The target was an HPt domain-containing protein from Halieaceae, possibly just one domain of it, with this sequence: MILGKFRAEIAGDIAALGELAASGDPEPIRALAHRLKGTCSNAQAMPISNVAKLLQTAMAAGDMSQAPGLINALQLERESLEQYLADKGL

The starting binder was a nanobody of 118 residues: QVQLQESGGGLVQPGGSLRLSCAASGSIADISNMGWYRQVPGKERELVATISSNGRTLFADSARGRFTISRGNAKNTVYLQMNNLKPEDTAVYYCWSVIIGEPFDTTWGQGTQVTVSS

Predicted starting complex, target first:
Amino acid sequence: MILGKFRAEIAGDIAALGELAASGDPEPIRALAHRLKGTCSNAQAMPISNVAKLLQTAMAAGDMSQAPGLINALQLERESLEQYLADKGL
Amino acid sequence: QVQLQESGGGLVQPGGSLRLSCAASGSIADISNMGWYRQVPGKERELVATISSNGRTLFADSARGRFTISRGNAKNTVYLQMNNLKPEDTAVYYCWSVIIGEPFDTTWGQGTQVTVSS
């Protein structure tokens, strides 16, 4: 099921962002956030896509300080998506 | 739009406690995460703690075990209880939030000074 692969991809991407945040380099985070933004936008998962855009923007400005908070916000929005899907029996 | 206002900073002796408050106003229903950052002059701003709308918390290692974070009943206020304060905790503390409504944005308060000194 493509939905199952999408959900696993989002979870993996957010975990990878958490690991990258330890490096202190904003560019890999910006690039992954850009990809996550696009993937979620195409799937109409707009809250995740919008937080990913905020993360991409902060990293493009070199503002590493916001990475942990924004990555935590991504995890919250992923959890909200999971709850929505569970409520629909998916 | 959301505006954040901090309060509760001040001068305290080592080992003391302070409770910071951050009140949000405006489109507060759209706030998904709130939290606290701090900045020592000449250093990068760093995360202290965040709390999500569903109660999920995140703490920096320097804060874990000494600080707690909570949201008020109306969910438009966040509190940072700081115990066993050390001179290293001296910084300007900023409230921070993620807004998931229209527009999606992050926003910062004006900052409140915490000084831990004998």

The site lay on the target's helices, between Pro47 and Gln83 (both chains are numbered sequentially, without an antibody scheme). The binder's CDR2 loop met target Asn72, Gln75, Leu76 and Glu79, while CDR1 touched Ala73. CDR3 stretched from target Pro47 and Asn50 to Gln66, Gly69, Leu70 and Ala73, and framework residues added contacts around target Ser65 and Pro68.

All structures and outcomes here were inferred from computational predictions, and none was measured. Each round mutated the best design so far, called the reference, and was judged against it.

In round 1, with glycine in place of Ser32 and valine in place of Arg56, the nanobody was predicted to be a far inferior binder. Arg56 had rested against target Gln75 and formed a salt bridge with Glu79, whereas Ser32 had only grazed the target. The variant could not be placed reliably. Losing the charge pair or loosening CDR1 with glycine might each have contributed.

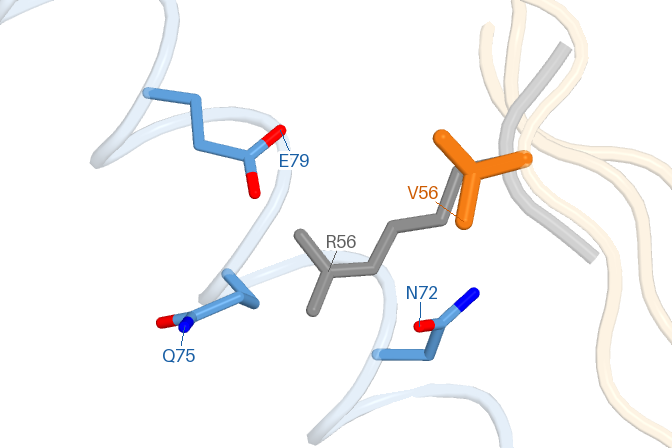
Valine (orange) in place of Arg56 (gray), overlaid on the earlier pose, with target Asn72, Gln75 and Glu79 (blue). The close-ups each come from a single predicted structure, whose polar contacts are dashed; some don't hold up in repeat predictions, and the text doesn't count them.

Round 2 evaluated glutamate in place of Ser52 and leucine in place of Arg56, and the predicted effect on binding was strongly unfavorable. No dependable binding arrangement emerged. Ser52 had sat against target Leu76, probably a poor neighbor for a carboxylate, and leucine could not replace arginine's attraction to target Glu79.

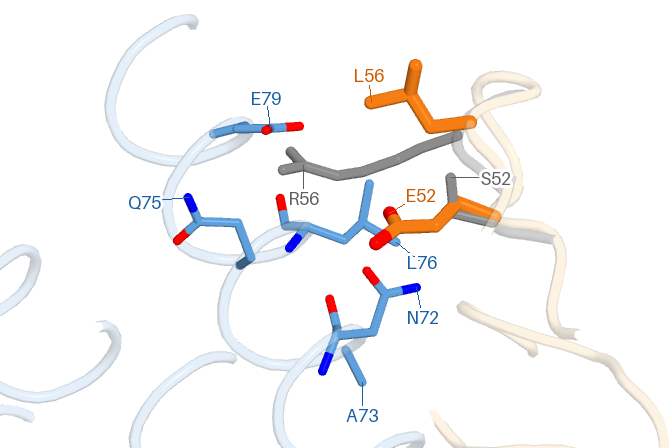
Glutamate in place of Ser52 and leucine in place of Arg56, overlaid on the earlier pose near target Leu76 and Glu79.

Once round 3 put valine in place of Asn33 and asparagine in place of Ser53, the modelled interaction was greatly strengthened. Val33 kept the contact with target Ala73, plausibly suiting its methyl group better than a polar amide had. Position 53 went from skimming target Leu76 to having no consistent partner. Elsewhere, binder Ser32 gained a hydrogen bond to target Glu77 and binder Phe104 reached target Lys53, although some CDR2 packing was lost. Neither mutation could be credited alone, and both entered the reference.

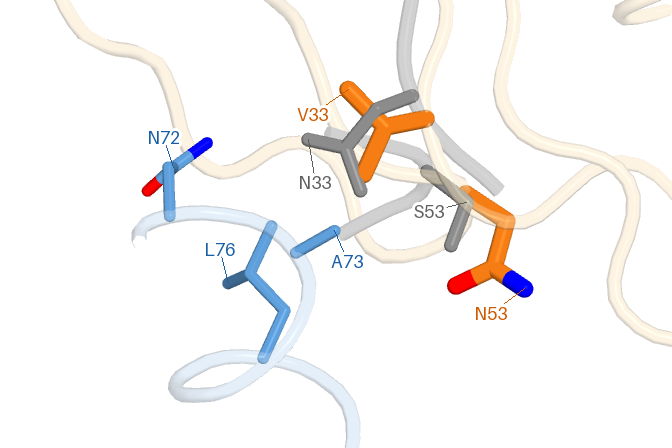
Valine in place of Asn33 and asparagine in place of Ser53, with target Asn72, Ala73 and Leu76.

With phenylalanine in place of Val33 and glutamine in place of Thr106, round 4 gave a much poorer predicted binder. Its position on the target was uncertain. The aromatic ring may have been too large for the space valine occupied beside target Ala73, or the longer glutamine may have disrupted threonine's hydrogen bond to target Gln66.

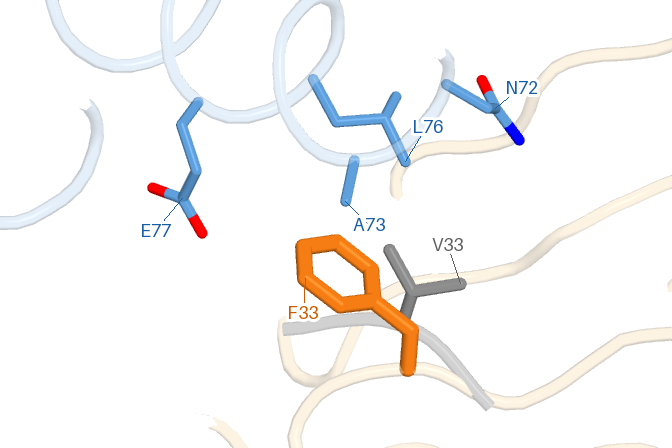
Phenylalanine in place of Val33, with target Asn72, Ala73, Leu76 and Glu77.

Round 5 tested glutamine in place of Trp96, and the computed verdict was sharply unfavorable. Tryptophan had hydrogen-bonded to target Gln66 while covering Gly69 and Leu70, and without it no convincing complex formed. A glycine leaves a shallow hollow on a helix, which the broad indole ring probably filled better than a flexible amide could.

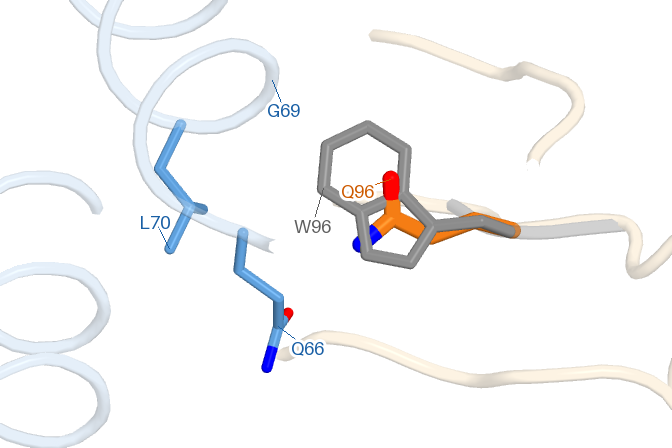
Glutamine in place of Trp96, overlaid on the earlier pose, with target Gln66, Gly69 and Leu70.

When round 6 put leucine in place of Val98, the predicted interaction was severely undermined. Valine had nestled against target Ala73, but leucine only brushed that residue, Val51, Leu54 and Leu70. Binder Val33 lost its own contact with target Ala73, suggesting that the longer side chain disturbed the local fit despite being hydrophobic too.

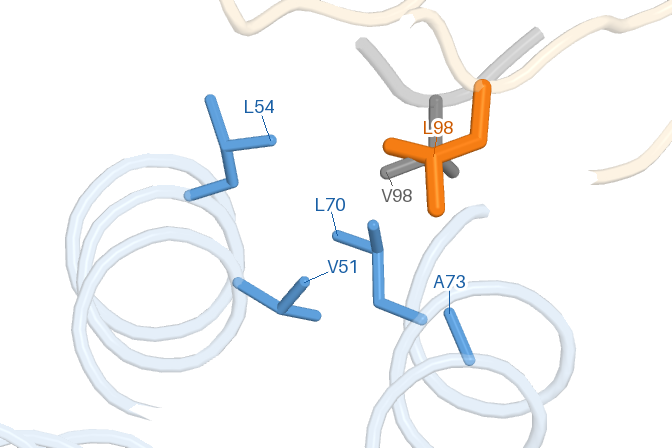
Leucine in place of Val98, with target Val51, Leu54, Leu70 and Ala73.

With histidine in place of Trp96, the round 7 design was expected to bind far less well. Histidine retained the hydrogen bond to target Gln66 but gave up the packing against Gly69 and Leu70, and binder Ser32 lost its bond to target Glu77. New contacts elsewhere did not compensate. Tryptophan's value therefore seemed to depend on its large ring surface.

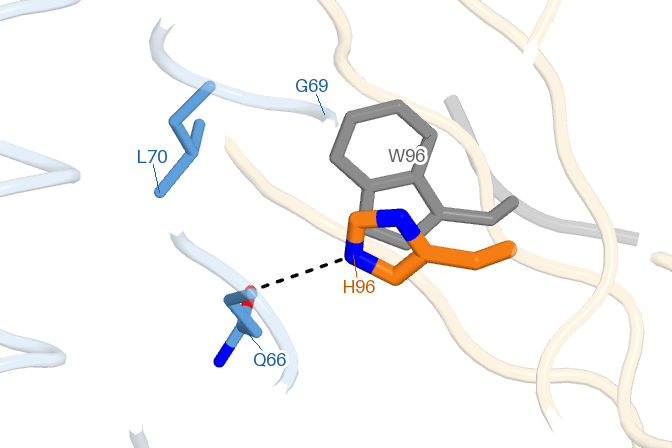
Histidine in place of Trp96, with target Gln66, Gly69 and Leu70.

Tyrosine in place of Arg56 and serine in place of Trp96 were assessed in round 8, and the prediction was very unfavorable. The binder found no trustworthy placement. Removing the indole from target Gly69 and Leu70 may have been enough, given rounds 5 and 7, so the cost of losing arginine's salt bridge to target Glu79 remained unclear.

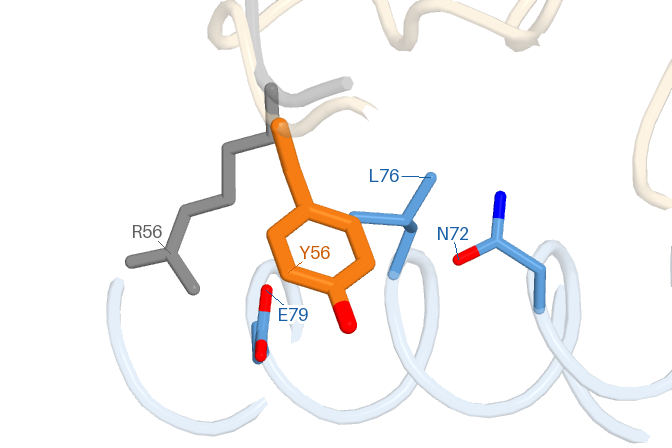
Tyrosine in place of Arg56, overlaid on the earlier pose, with target Asn72, Leu76 and Glu79.

Once round 9 introduced tyrosine in place of Val98 and leucine in place of Thr106, the computed interaction was much weaker. Tyr98 reached target Val51 and hydrogen-bonded to Glu77, while Leu106 met target Leu54 and Leu70. However, the binder shifted, and its positions 96 and 106 both lost their hydrogen bonds to target Gln66. The new contacts apparently came at the expense of a better arrangement.

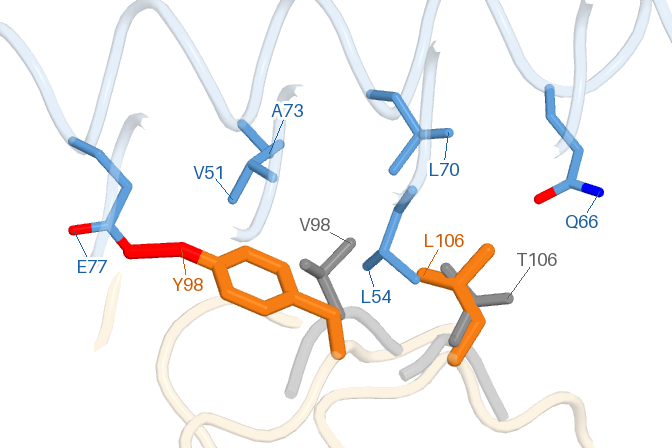
Tyrosine in place of Val98 and leucine in place of Thr106, with target Val51, Leu54, Gln66, Leu70 and Glu77.

With leucine in place of Ile100, round 10 produced a superior predicted binder. Isoleucine had only skimmed target Pro47, Asn50 and Val51, whereas leucine settled against them. Binder Thr50 and Leu58 also gained packing in the region of target Asn72 to Leu76. Leucine branches one carbon farther from the backbone, which probably brought its methyl groups onto this largely nonpolar patch. The mutation joined the reference.

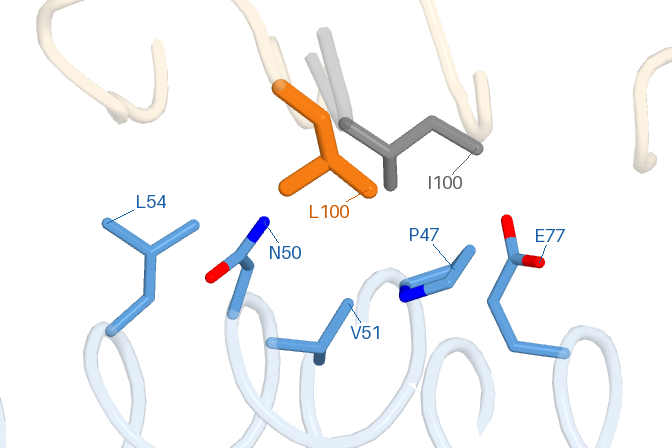
Leucine in place of Ile100, with target Pro47, Asn50 and Val51.

Round 11 examined leucine in place of Arg56 and isoleucine in place of Val98, and the computed call was unfavorable. Leu56 still touched target Glu79 but could form no salt bridge. Ile98 gained packing against target Leu54 and Leu70, while binder Leu100 lost target Pro47. Either loss might have outweighed the added contact.

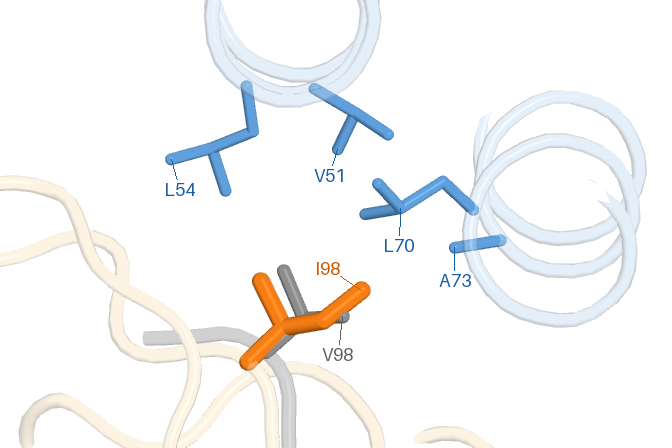
Isoleucine in place of Val98, with target Val51, Leu54, Leu70 and Ala73.

After round 12 put alanine in place of Ser52 and valine in place of Leu100, the modelled interaction was greatly weakened. Alanine preserved the contact with target Leu76, but Val100 fell away from target Pro47 and Val51 and scarcely reached Asn50. Its shorter reach was the likelier cause, though the mutations were not tested separately.

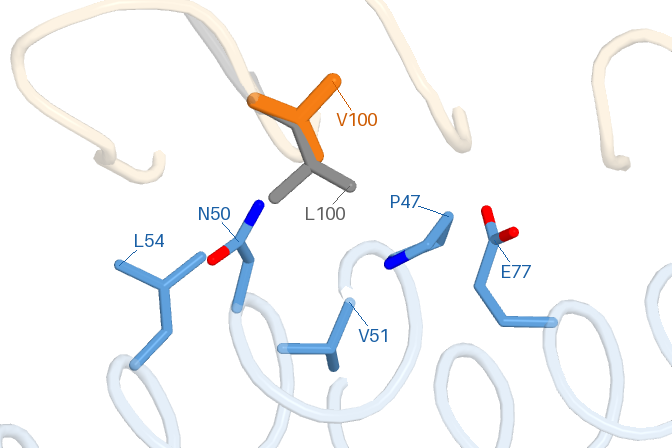
Valine in place of Leu100, with target Pro47, Asn50 and Val51.

With threonine in place of Trp96, the round 13 nanobody was predicted to be far inferior. It had no well-defined position on the target. Like the other replacements here, threonine was presumably too small to cover target Gly69 and Leu70 while also bonding to Gln66.

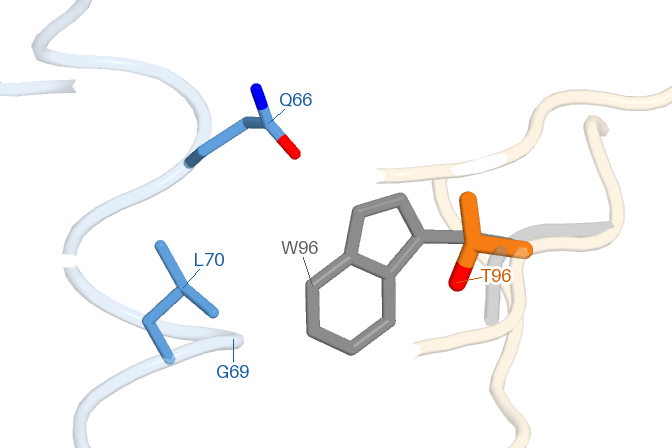
Threonine in place of Trp96, overlaid on the earlier pose, with target Gln66, Gly69 and Leu70.

Serine in place of Ala29 was evaluated in round 14, and the predicted effect was about neutral. Neither residue at this CDR1 position made lasting contact with the target, so the added hydroxyl had no evident partner there. The reference kept alanine.

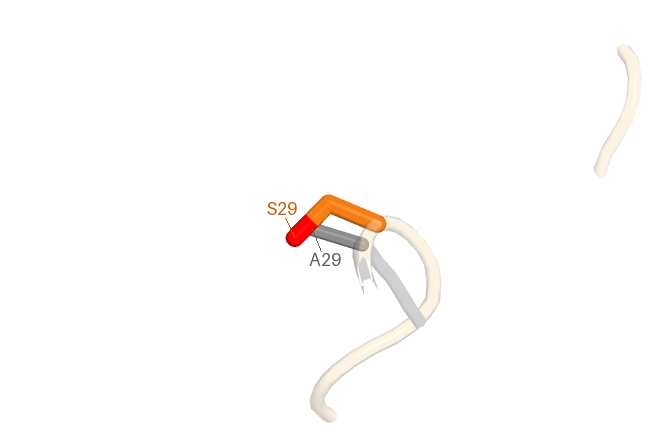
Serine in place of Ala29, with no target residue near enough to be drawn.

Once round 15 put glutamate in place of Ser32 and glutamine in place of Phe104, the computed interaction was roughly preserved. Glu32 exchanged a hydrogen bond to target Glu77 for a close approach of like charges. Gln104 kept the packing against target Asn50 and Leu54 and added a hydrogen bond to Asn50. Meanwhile, binder Arg56 traded its salt bridge for a hydrogen bond to target Gln83. Gains and losses may have cancelled, and neither mutation was kept.

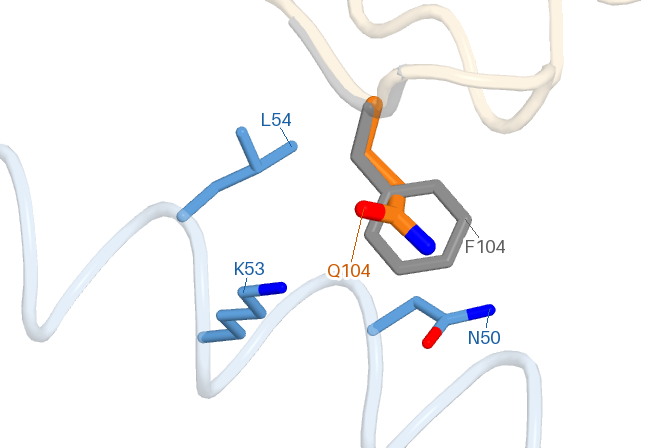
Glutamine in place of Phe104, with target Asn50, Lys53 and Leu54.

With isoleucine in place of Leu58 and leucine in place of Phe104, the round 16 design was expected to be a better binder. Ile58 lay against target Asn72, Gln75 and Leu76, just as leucine had. Leu104 retained target Asn50 and Leu54 and added Lys53, perhaps fitting along the lysine's hydrocarbon stem more easily than a rigid ring. The benefit could not be divided between the mutations, and both were carried into the reference.

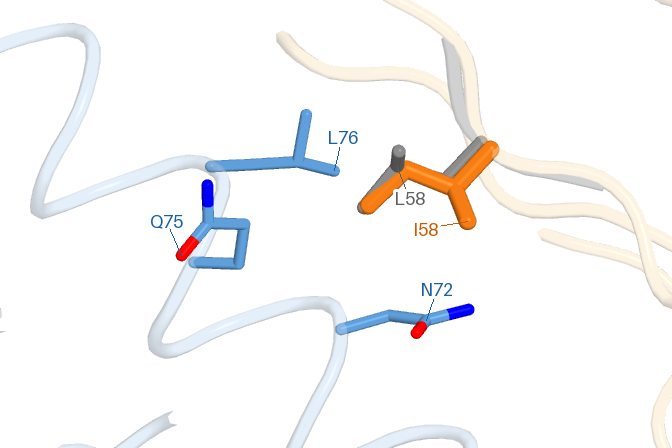
Isoleucine in place of Leu58, with target Asn72, Gln75 and Leu76.

Round 17 tried isoleucine in place of Thr50 and glycine in place of Val98, and the prediction was heavily unfavorable. Isoleucine lacked the hydroxyl through which threonine could hydrogen-bond to target Asn72, and glycine lost even valine's light contacts with the target. The binder shifted, with its Val33, Ile58 and Leu100 each losing some packing. Either original side chain may have helped keep the loops aligned.

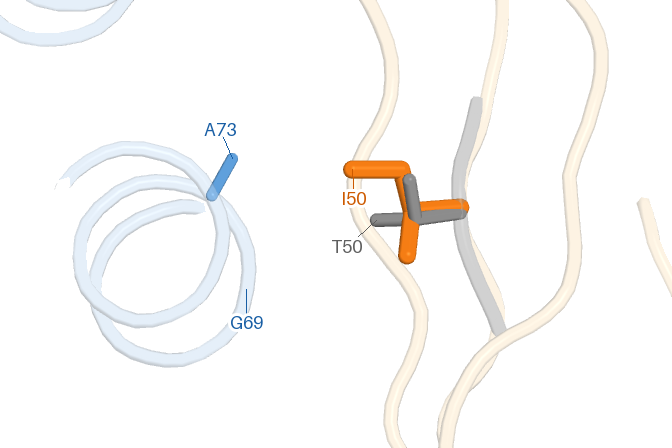
Isoleucine in place of Thr50, with the old binder overlaid on the new pose beside target Gly69 and Ala73.

When round 18 put phenylalanine in place of Ile51, the modelled interaction was essentially maintained. Both residues made only glancing contact with target Leu76, so the ring seemed to add little. Neighboring binder Thr50 gained packing against that same leucine, but the reference stayed unchanged.

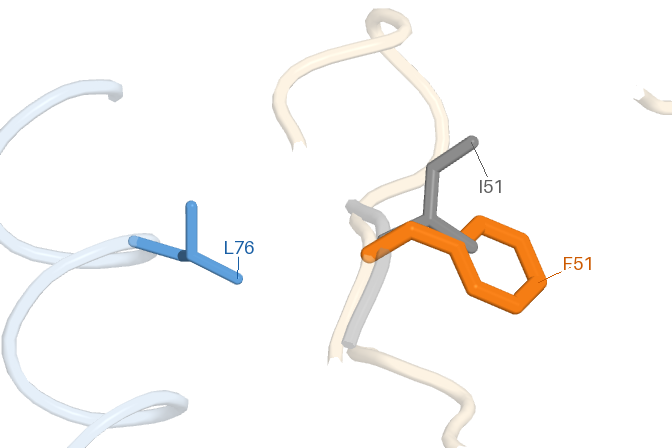
Phenylalanine in place of Ile51, with target Leu76.

With leucine in place of Ile99 and tyrosine in place of Asp105, round 19 yielded a roughly equivalent predicted binder. Both CDR3 positions lay at the fringe of target Leu54 before and after, which may explain why even removing a charge mattered little. Neither mutation was retained.

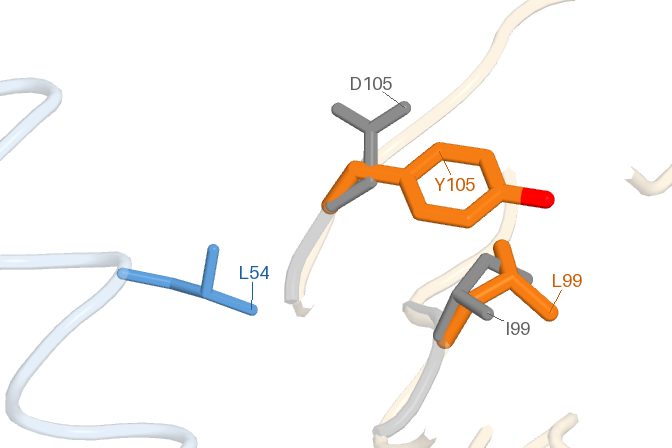
Leucine in place of Ile99 and tyrosine in place of Asp105, with target Leu54.

The best design overall came from round 16 and carried Val33, Asn53, Ile58, Leu100 and Leu104. It was predicted to bind far better than the starting nanobody, with a confidently modelled interface. Its sequence was: QVQLQESGGGLVQPGGSLRLSCAASGSIADISVMGWYRQVPGKERELVATISNNGRTIFADSARGRFTISRGNAKNTVYLQMNNLKPEDTAVYYCWSVILGEPLDTTWGQGTQVTVSS

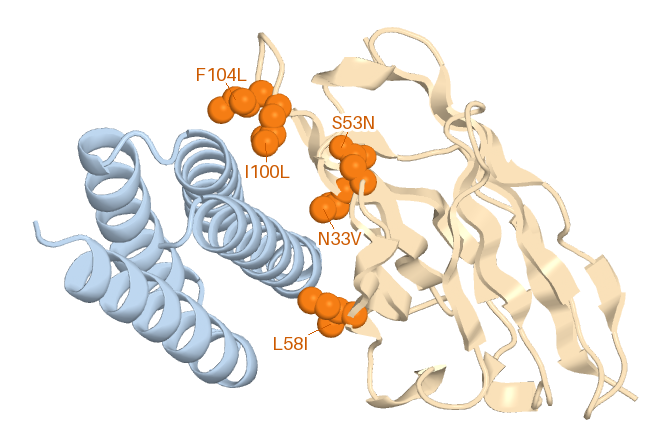
The whole final complex, with the target pale blue, the binder pale orange and side chains that differ from the start as orange spheres.

For this target, the predictions most clearly favored tryptophan at binder position 96, covering target Gly69 and Leu70 and joining binder Thr106 in hydrogen bonding to target Gln66. They also favored leucine at 100, shaped to reach target Pro47, Asn50 and Val51, and a compact valine at 98. Evidence from paired mutations supported valine at 33 beside target Ala73, isoleucine at 58 against target Leu76, and leucine at 104 along target Lys53 and Leu54, although glutamine also appeared tolerable at 104.

Around this packing, the preferred design kept polar links from binder Ser32, Thr50 and Arg56 to target Glu77, Asn72 and Glu79, respectively, though none was tested alone. The predictions argued against smaller residues at 96 and leucine at 98 and, less directly, against other size changes at 98, a bulky ring at 33 or a shorter side chain at 100. Mutations at the peripheral positions 29, 51, 99 and 105 offered no clear predicted gain.